A binder to this site on an AraC-like DNA-binding protein from Pedobacter cryoconitis has to deal with a mixed surface. Leucines and aromatic rings lie among lysines, arginines and acidic residues, so covering the nonpolar patches also means accommodating nearby charges. An 83-residue minibinder was mutated against this surface in successive trials, each made on the running best. All structures and binding outcomes here were model predictions, and none was measured.

Target sequence: MYGGGQEIKCSTMKNSESYNTMLLNRLLIFIEANIRDTSLNATVICDHLGVSRTVLYVRLRNSTCQTLHEFIKSVRLKRSLLLLQEERLNIGQIAYEVGFSSHSYFDRCFVDYFGFRPKDYSLNKPIVKKEAWN

Starting binder sequence: NEFRRAFNIFLDAFEKSLKTNVSLKEAFSGFGFSEESLELLEKVKEEYKKAKSSKKKGSREKIRDALKKFIKLFQKIYKEPQQ

Structure prediction before any mutation:
């Protein structure tokens, strides 16, 4: 079940929640502060968090069902949505700004994660019509 | 920065609600959202769920549009308590 991102008080994680929540929050904060660093890795993260690789991997898998690489990628992809919405950077620039070293790899990961292409997100398409959005 | 972290947490809760079929009222229960906001979020969740399960032509556009609606609604809710 869900890790530290869901309202923090998720009932499915109650008794170990304070330690796991703190660790996952610290992980998220560190990833976001270093999001552009393409060399961000388990060694750097474990040193920062003060935990072993085993502890990090077990806690992360139990909380999110993801590997560390997958978790970092998900944070980067979610940040890229916000950048796309700002419409200040082109897609290649956004890939770099969120820590991907390849525009094509970013595009593939984005489609796999969200189900549509990054270039389709910024298109001027009506979202709000008479019956859809109140 | 705090907006970005809140956004990540919010989107994770939305995705887990989809996966576990828990209502958004339960998934966001400590967030203090109004009943009206939760109803709107639930409508968008259902649009997204329908689009994600569809393999029909045009489903990618529907997934995108539902996600855009979700993000705009989150931004509105997040801004209103502070602005």
């Amino acid at each position: 079940m869900y890790g530290g991102g869901q309202e923090i008080k998720c009932s499915t994680m109650k008794n170990s929640e304070s330690y796991n929540t703190m660790l996952l929050n610290r992980l998220l904060i560190f990833i976001e502060a270093n999001i552009r660093d393409t060399s961000l890795n388990a060694t750097v993260i474990c040193d920062h968090l003060g935990v072993s690789r085993t502890v990090l991997y077990v806690r992360l898998r139990n909380s999110t069902c993801q590997t560390l690489h997958e978790f970092i990628k998900s944070v980067r992809l979610k940040r890229s949505l916000l950048l796309l919405q700002e419409e200040r950077l082109n897609i290649g620039q956004i890939a770099y700004e969120v820590g991907f070293s390849s525009h094509s790899y970013f595009d593939r990961c984005f489609v796999d994660y969200f189900g549509f292409r990054p270039k389709d997100y910024s298109l001027n398409k009506p979202i709000v019509k008479k019956e859809a959005w109140n | 920065n705090e907006f970005r972290r809140a956004f990540n947490i919010f989107l994770d809760a939305f995705e887990k609600s989809l996966k576990t079929n828990v209502s958004l009222k339960e998934a966001f229960s400590g967030f203090g959202f109004s009943e009206e906001s939760l109803e709107l979020l639930e409508k968008v969740k259902e649009e997204y769920k329908k689009a994600k399960s569809s393999k029909k032509k045009g489903s990618r556009e529907k997934i995108r549009d539902a996600l855009k609606k979700f993000i705009k609604l989150f931004q509105k809710i997040y801004k209103e308590p502070q602005q």

The starting design engaged the target through two helices. On binder helix 1, Phe3, Phe7 and Leu11 lay along the target's Lys78 and Leu82, with polar residues alongside. On binder helix 4, Ile63, Leu67 and Ile71 covered the target's Leu81, Phe114 and Phe116. Mutated positions always belong to the binder.

## Trial 1: R64D

Binder Arg64, on helix 4, rested against the target's Phe116, Asp120, Tyr121 and like-charged Lys125, and hydrogen-bonded to the Asp120 backbone. Versus the running best, R64D was predicted to bind far worse. No reliable binding arrangement emerged. Aspartate probably lacked the reach and hydrogen-bond donors of arginine, and its charge may have been unwelcome near Asp120.

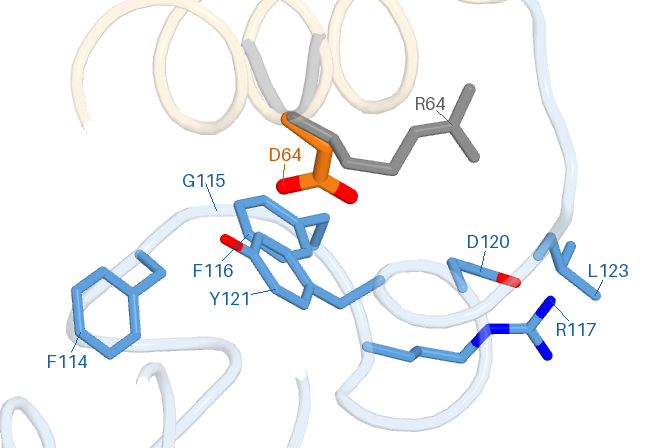
R64D laid onto the earlier design's pose near Phe116, Asp120 and Tyr121, with the old side chain gray, the new one orange and target residues blue. Throughout, dashed lines are the polar contacts of just the one model drawn; a bond that most other predictions lack is treated as absent in the text.

## Trial 2: K16L/V44I/R64Q

Binder Lys16 hydrogen-bonded to the backbone of target Ser63, Val44 on helix 3 had no stable contact, and Arg64 lay against target Phe116, Asp120 and Tyr121. The predicted change in binding for K16L/V44I/R64Q was a decrease. The variant could not be placed with confidence. Loss of the arginine was a plausible cause, but the trial did not separate the three mutations.

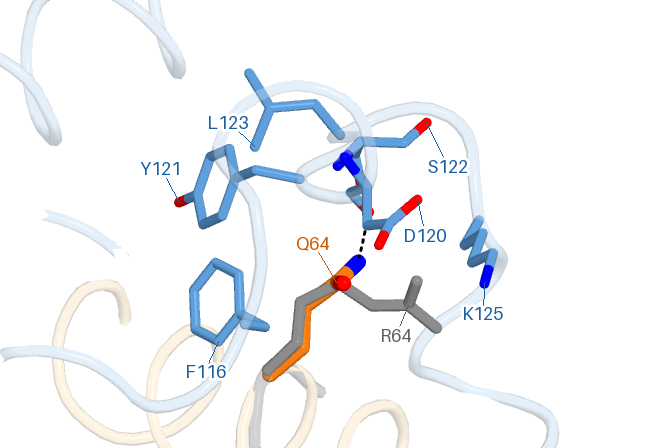
R64Q with target Phe116, Asp120, Tyr121 and Lys125.

## Trial 3: F31Y

Phe31 sat in a binder loop without a lasting target contact. F31Y made no appreciable difference to predicted binding. The binder shifted, but tyrosine also stayed out of the interface, which presumably left its added hydroxyl nothing to contribute.

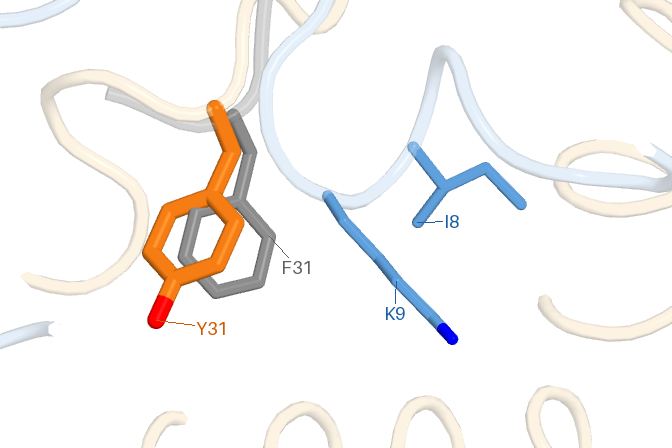
F31Y near target Ile8 and Lys9, with the old binder laid onto the new pose.

## Trial 4: K16L

Lys16, on binder helix 1, donated a hydrogen bond to the backbone of target Ser63. With K16L alone, the binder was predicted to hold the target about as tightly as before. It repositioned, and leucine only grazed target Tyr19. The hydrogen bond thus appeared dispensable, which pointed to the other mutations as the source of the loss in trial 2.

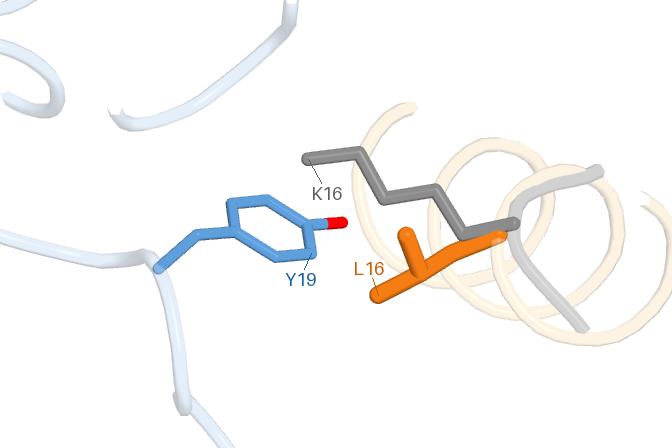
K16L near target Tyr19, with the old binder laid onto the new pose.

## Trial 5: F7R/R64L/K68R

Binder Phe7 lay against target Lys78 and Leu82, and Arg64 against Phe116, Asp120 and Tyr121. Binder Lys68 contacted target Tyr121 and Ile127 and hydrogen-bonded to the Tyr121 backbone. With F7R/R64L/K68R, predicted affinity fell sharply. No dependable complex was obtained. A positive charge beside Lys78 and the removal of Arg64 could each have hurt, but their shares were unresolved.

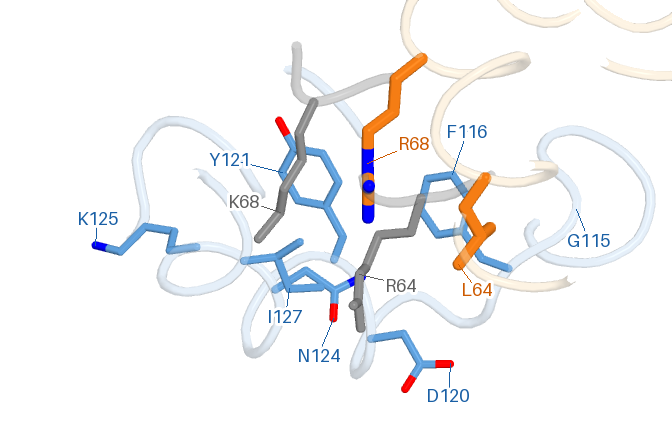
R64L and K68R with target Phe116, Asp120, Tyr121 and Ile127.

## Trial 6: K52N

Lys52, on binder helix 3, brushed target Tyr113. The K52N variant was predicted to bind about as well as the running best. The shorter asparagine made no persistent contact, suggesting that the original touch had counted for little.

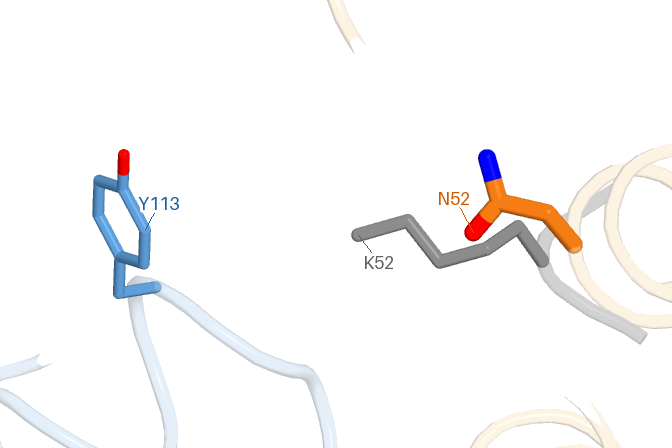
K52N with target Tyr113.

## Trial 7: K69W

Lys69, on binder helix 4, leaned against Trp133 near the target's C-terminus. The computed effect of K69W on binding was negligible. The binder moved, and the new tryptophan found no regular partner. The contact with the target's tail was probably peripheral.

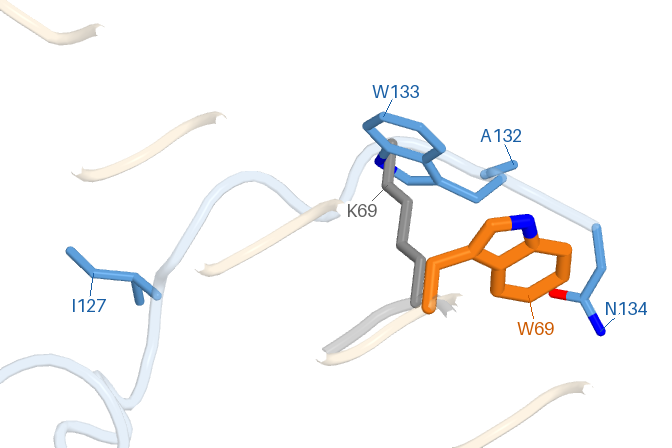
K69W with target Ile127, Ala132, Trp133 and Asn134.

## Trial 8: F31K

Binder loop residue Phe31 had no consistent partner on the target. F31K left predicted binding essentially unchanged. Lysine likewise formed no stable contact, although the binder's placement changed. Tolerance of both tyrosine and lysine suggested that the interface asked little of this position.

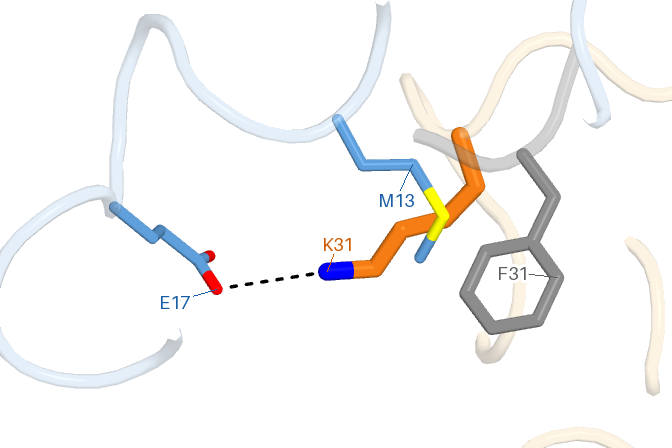
F31K near target Met13 and Glu17, with the old binder laid onto the new pose.

## Trial 9: D12T

Asp12, on binder helix 1, formed a salt bridge with target Lys78. D12T was predicted to make the binder hold the target much more tightly. Threonine hydrogen-bonded to Lys78 and touched target Thr64, and the binder shifted so that its Ile9 met target Leu28. Threonine may have suited this partly nonpolar spot by satisfying the lysine while adding a methyl group and costing less to desolvate than a carboxylate. D12T was carried forward.

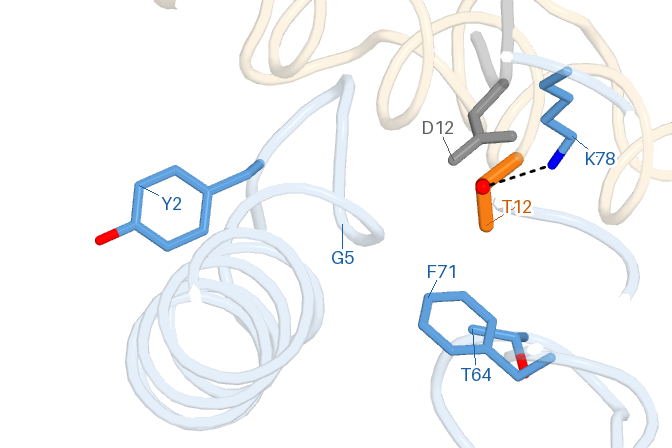
D12T with target Thr64, Phe71 and Lys78.

## Trial 10: N8L

Asn8, on binder helix 1, had been in contact with target Leu28. With N8L, predicted affinity rose. Leucine settled against target Glu32, Val75 and Lys78, where the valine and the hydrocarbon stems of the charged residues probably suited it better than an amide. As the binder adjusted, its Arg4 and Arg5 formed salt bridges with Glu32 and its Ile9 reached target Asn25, while its Phe7 left Lys78. N8L joined D12T in the running best.

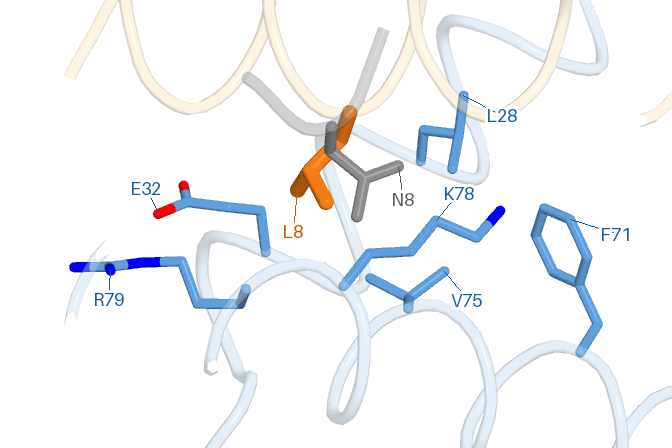
N8L with target Leu28, Glu32, Val75 and Lys78.

## Trial 11: G32E

Gly32, in the binder loop beside Phe31, made no sustained contact. Compared with the running best, G32E was predicted to bind similarly. The binder shifted, but glutamate gained no partner, so its charge presumably stayed in solvent.

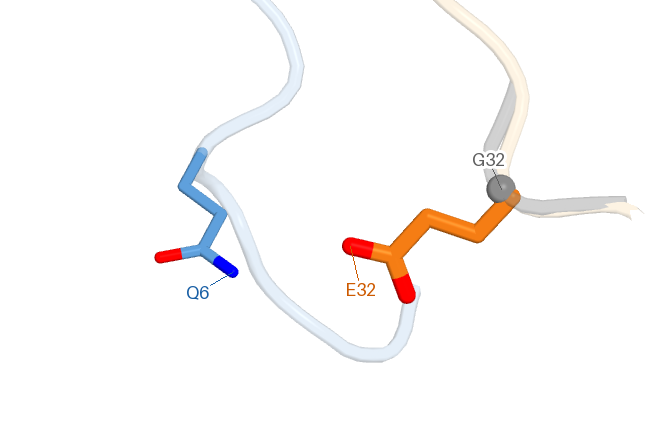
G32E near target Gln6, with the old binder laid onto the new pose.

## Trial 12: R64W

Binder Arg64 still spanned target Phe116, Asp120 and Tyr121 and hydrogen-bonded to the Asp120 backbone. For R64W, the modelled change in binding was a decrease. The binder moved, and tryptophan retained only the Phe116 contact. Bulk alone evidently could not replace a long, flexible chain ending in hydrogen-bond donors.

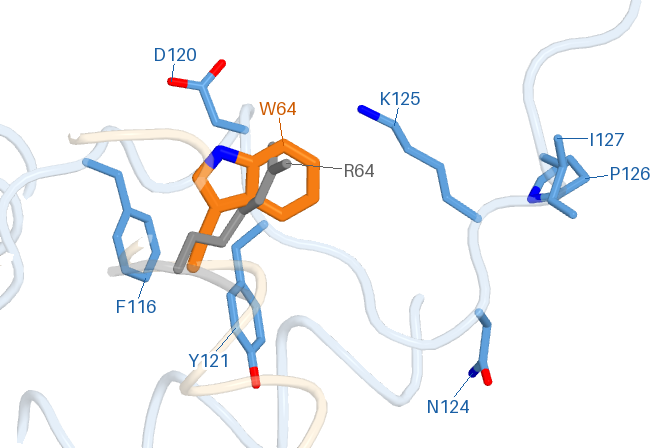
R64W with target Phe116, Asp120, Tyr121 and Lys125.

## Trial 13: E15R

Glu15, on binder helix 1, lay against target Lys78 and Tyr113, forming a salt bridge with the first and a hydrogen bond with the second. E15R made predicted binding far weaker. The model found no trustworthy placement. Charge reversal probably turned attraction to Lys78 into repulsion and removed the acceptor for the tyrosine hydroxyl.

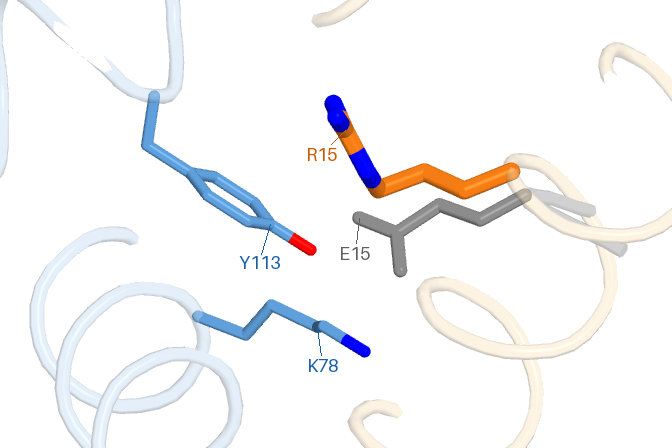
E15R laid onto the earlier design's pose, with target Lys78 and Tyr113.

## Trial 14: Q83V

Gln83, the binder's C-terminal residue, had no regular target contact. With Q83V, the binder was expected to hold on much as before. Valine also stayed clear of the target. The salt bridge between binder Arg5 and target Glu32 disappeared, a distant change that the local contacts did not explain.

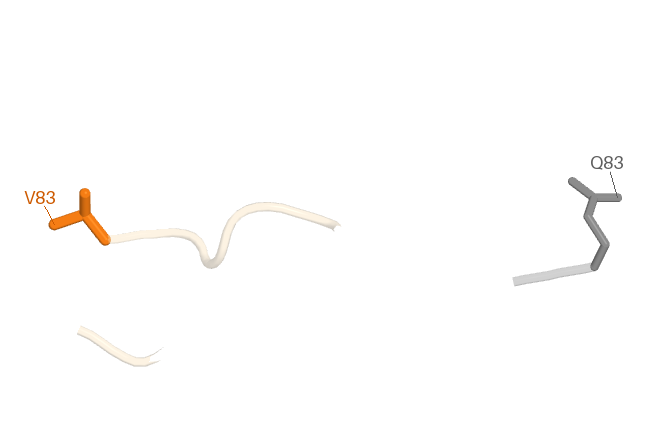
Q83V with the old binder laid onto the new pose and no target residue close enough to draw.

## Trial 15: I9T

Ile9, on binder helix 1, rested on target Asn25. When the binder carried I9T, its predicted affinity fell. It shifted, and threonine only skimmed target Asn25 and Leu28. The smaller, more polar side chain probably failed to reproduce the fit of isoleucine.

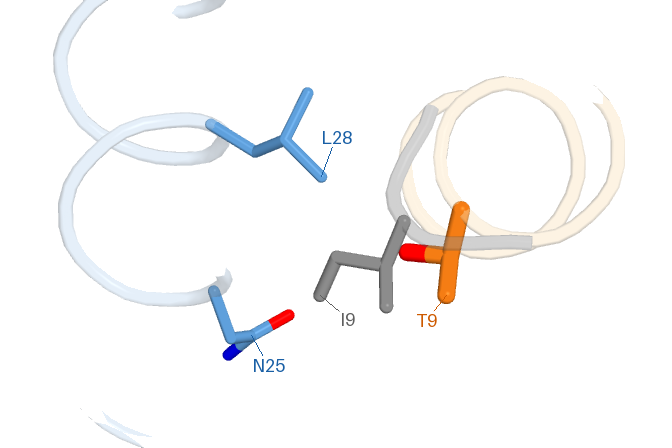
I9T with target Asn25 and Leu28.

## Trial 16: R4A/K19R/E26D

Binder Arg4 contacted target Glu32 and Arg79, forming a salt bridge with the former while sitting close to the like charge of the latter. Binder Lys19 hydrogen-bonded to the backbone of target Thr64, and Glu26 on helix 2 had no stable contact. Versus the running best, R4A/K19R/E26D was predicted to bind better.

In the shifted complex, Ala4 still touched Glu32 and Arg79. Arg19 hydrogen-bonded to the target's Ser63 backbone and lay against its Thr64 and Cys65, while Asp26 stayed out of the interface. Relief of repulsion and the broader contact of Arg19 were both plausible contributors, but neither was tested alone. All three mutations were carried forward.

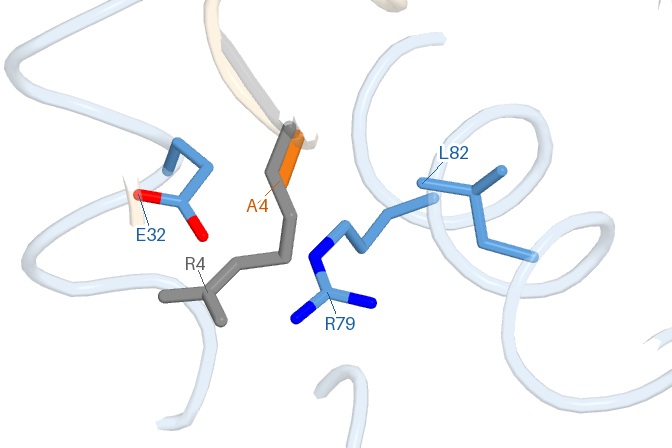
R4A with target Glu32, Arg79 and Leu82.

## Trial 17: I9K/R64G/K68T

Binder Ile9 contacted target Asn25, while Arg64 and Lys68 both lay against target Tyr121 and hydrogen-bonded to the backbones of Asp120 and Tyr121, respectively. The predicted change in binding for I9K/R64G/K68T was a large decrease. Lys9 kept the Asn25 contact, but Gly64 only brushed target Phe116, Tyr121 and Lys125, and Thr68 scarcely reached Gln85 and Tyr121. Binder Thr12 also lost its contact with target Leu28. The loss of both backbone hydrogen bonds was a likely factor, although no mutation was isolated.

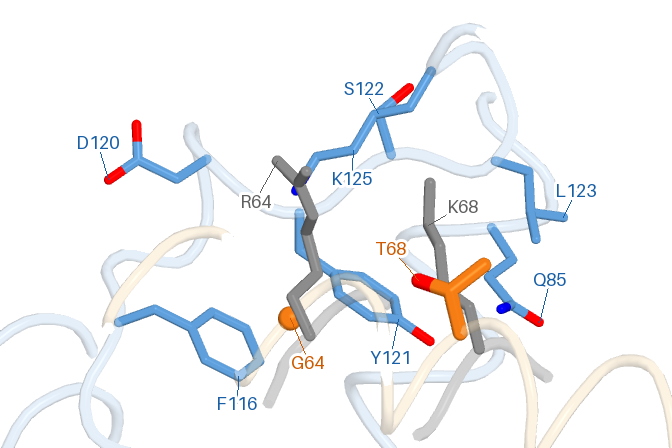
R64G and K68T with target Gln85, Phe116, Asp120 and Tyr121.

## Trial 18: I9L

Binder Ile9 again lay against target Asn25. I9L made predicted binding weaker. Leucine touched both Asn25 and target Leu28, while binder Ala4 lost contact with target Glu32. These contacts did not readily explain the result, though the particular shape of isoleucine may have mattered more than hydrophobicity alone.

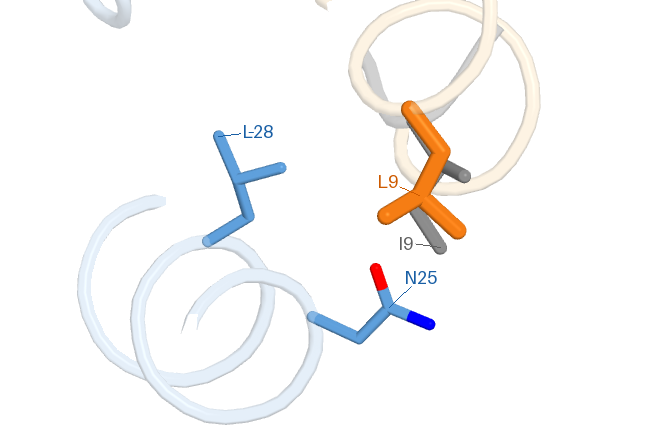
I9L with target Asn25 and Leu28.

## The overall best design

The best design came from trial 16 and carried R4A/N8L/D12T/K19R/E26D. It was predicted to bind far better than the starting design, with a confidently modelled interface.

Final binder sequence: NEFARAFLIFLTAFEKSLRTNVSLKDAFSGFGFSEESLELLEKVKEEYKKAKSSKKKGSREKIRDALKKFIKLFQKIYKEPQQ

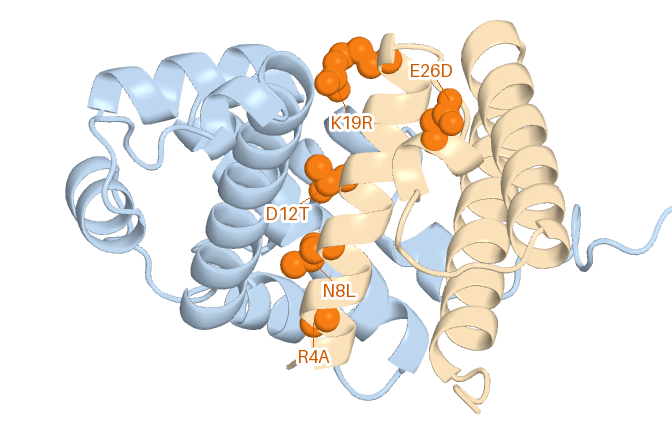
The whole final complex, with the target pale blue, the binder pale orange and side chains that differ from the start as orange spheres.

## What the predictions favored

On binder helix 1, the predictions favored nonpolar packing combined with polar partners for target Lys78. Leucine at position 8 fitted among target Glu32, Val75, Lys78 and Arg79, and isoleucine was preferred at position 9, beside Asn25. Lys78 was best served by a small neutral hydrogen-bonding residue at 12 and a glutamate at 15, which also engaged Tyr113. Alanine at 4 and arginine at 19 were favored only as part of a combination.

On binder helix 4, the predictions favored arginine at 64, lying across target Phe116 and Tyr121 and bonding to the Asp120 backbone. Binder Lys68 and Gln75 added hydrogen bonds to target Tyr121 and Gln85. Binder Phe3, Phe7, Leu11, Ile63, Leu67 and Ile71 supplied the remaining nonpolar packing, chiefly around target Leu81, Leu82, Phe114 and Phe116, although none of these residues was varied alone.

The changes to avoid were a positive charge at binder position 15 and replacement of Arg64 or Ile9, since every variant lacking either residue was predicted to bind worse. The substitutions tried singly at positions 16, 31, 32, 52, 69 and 83 made little predicted difference.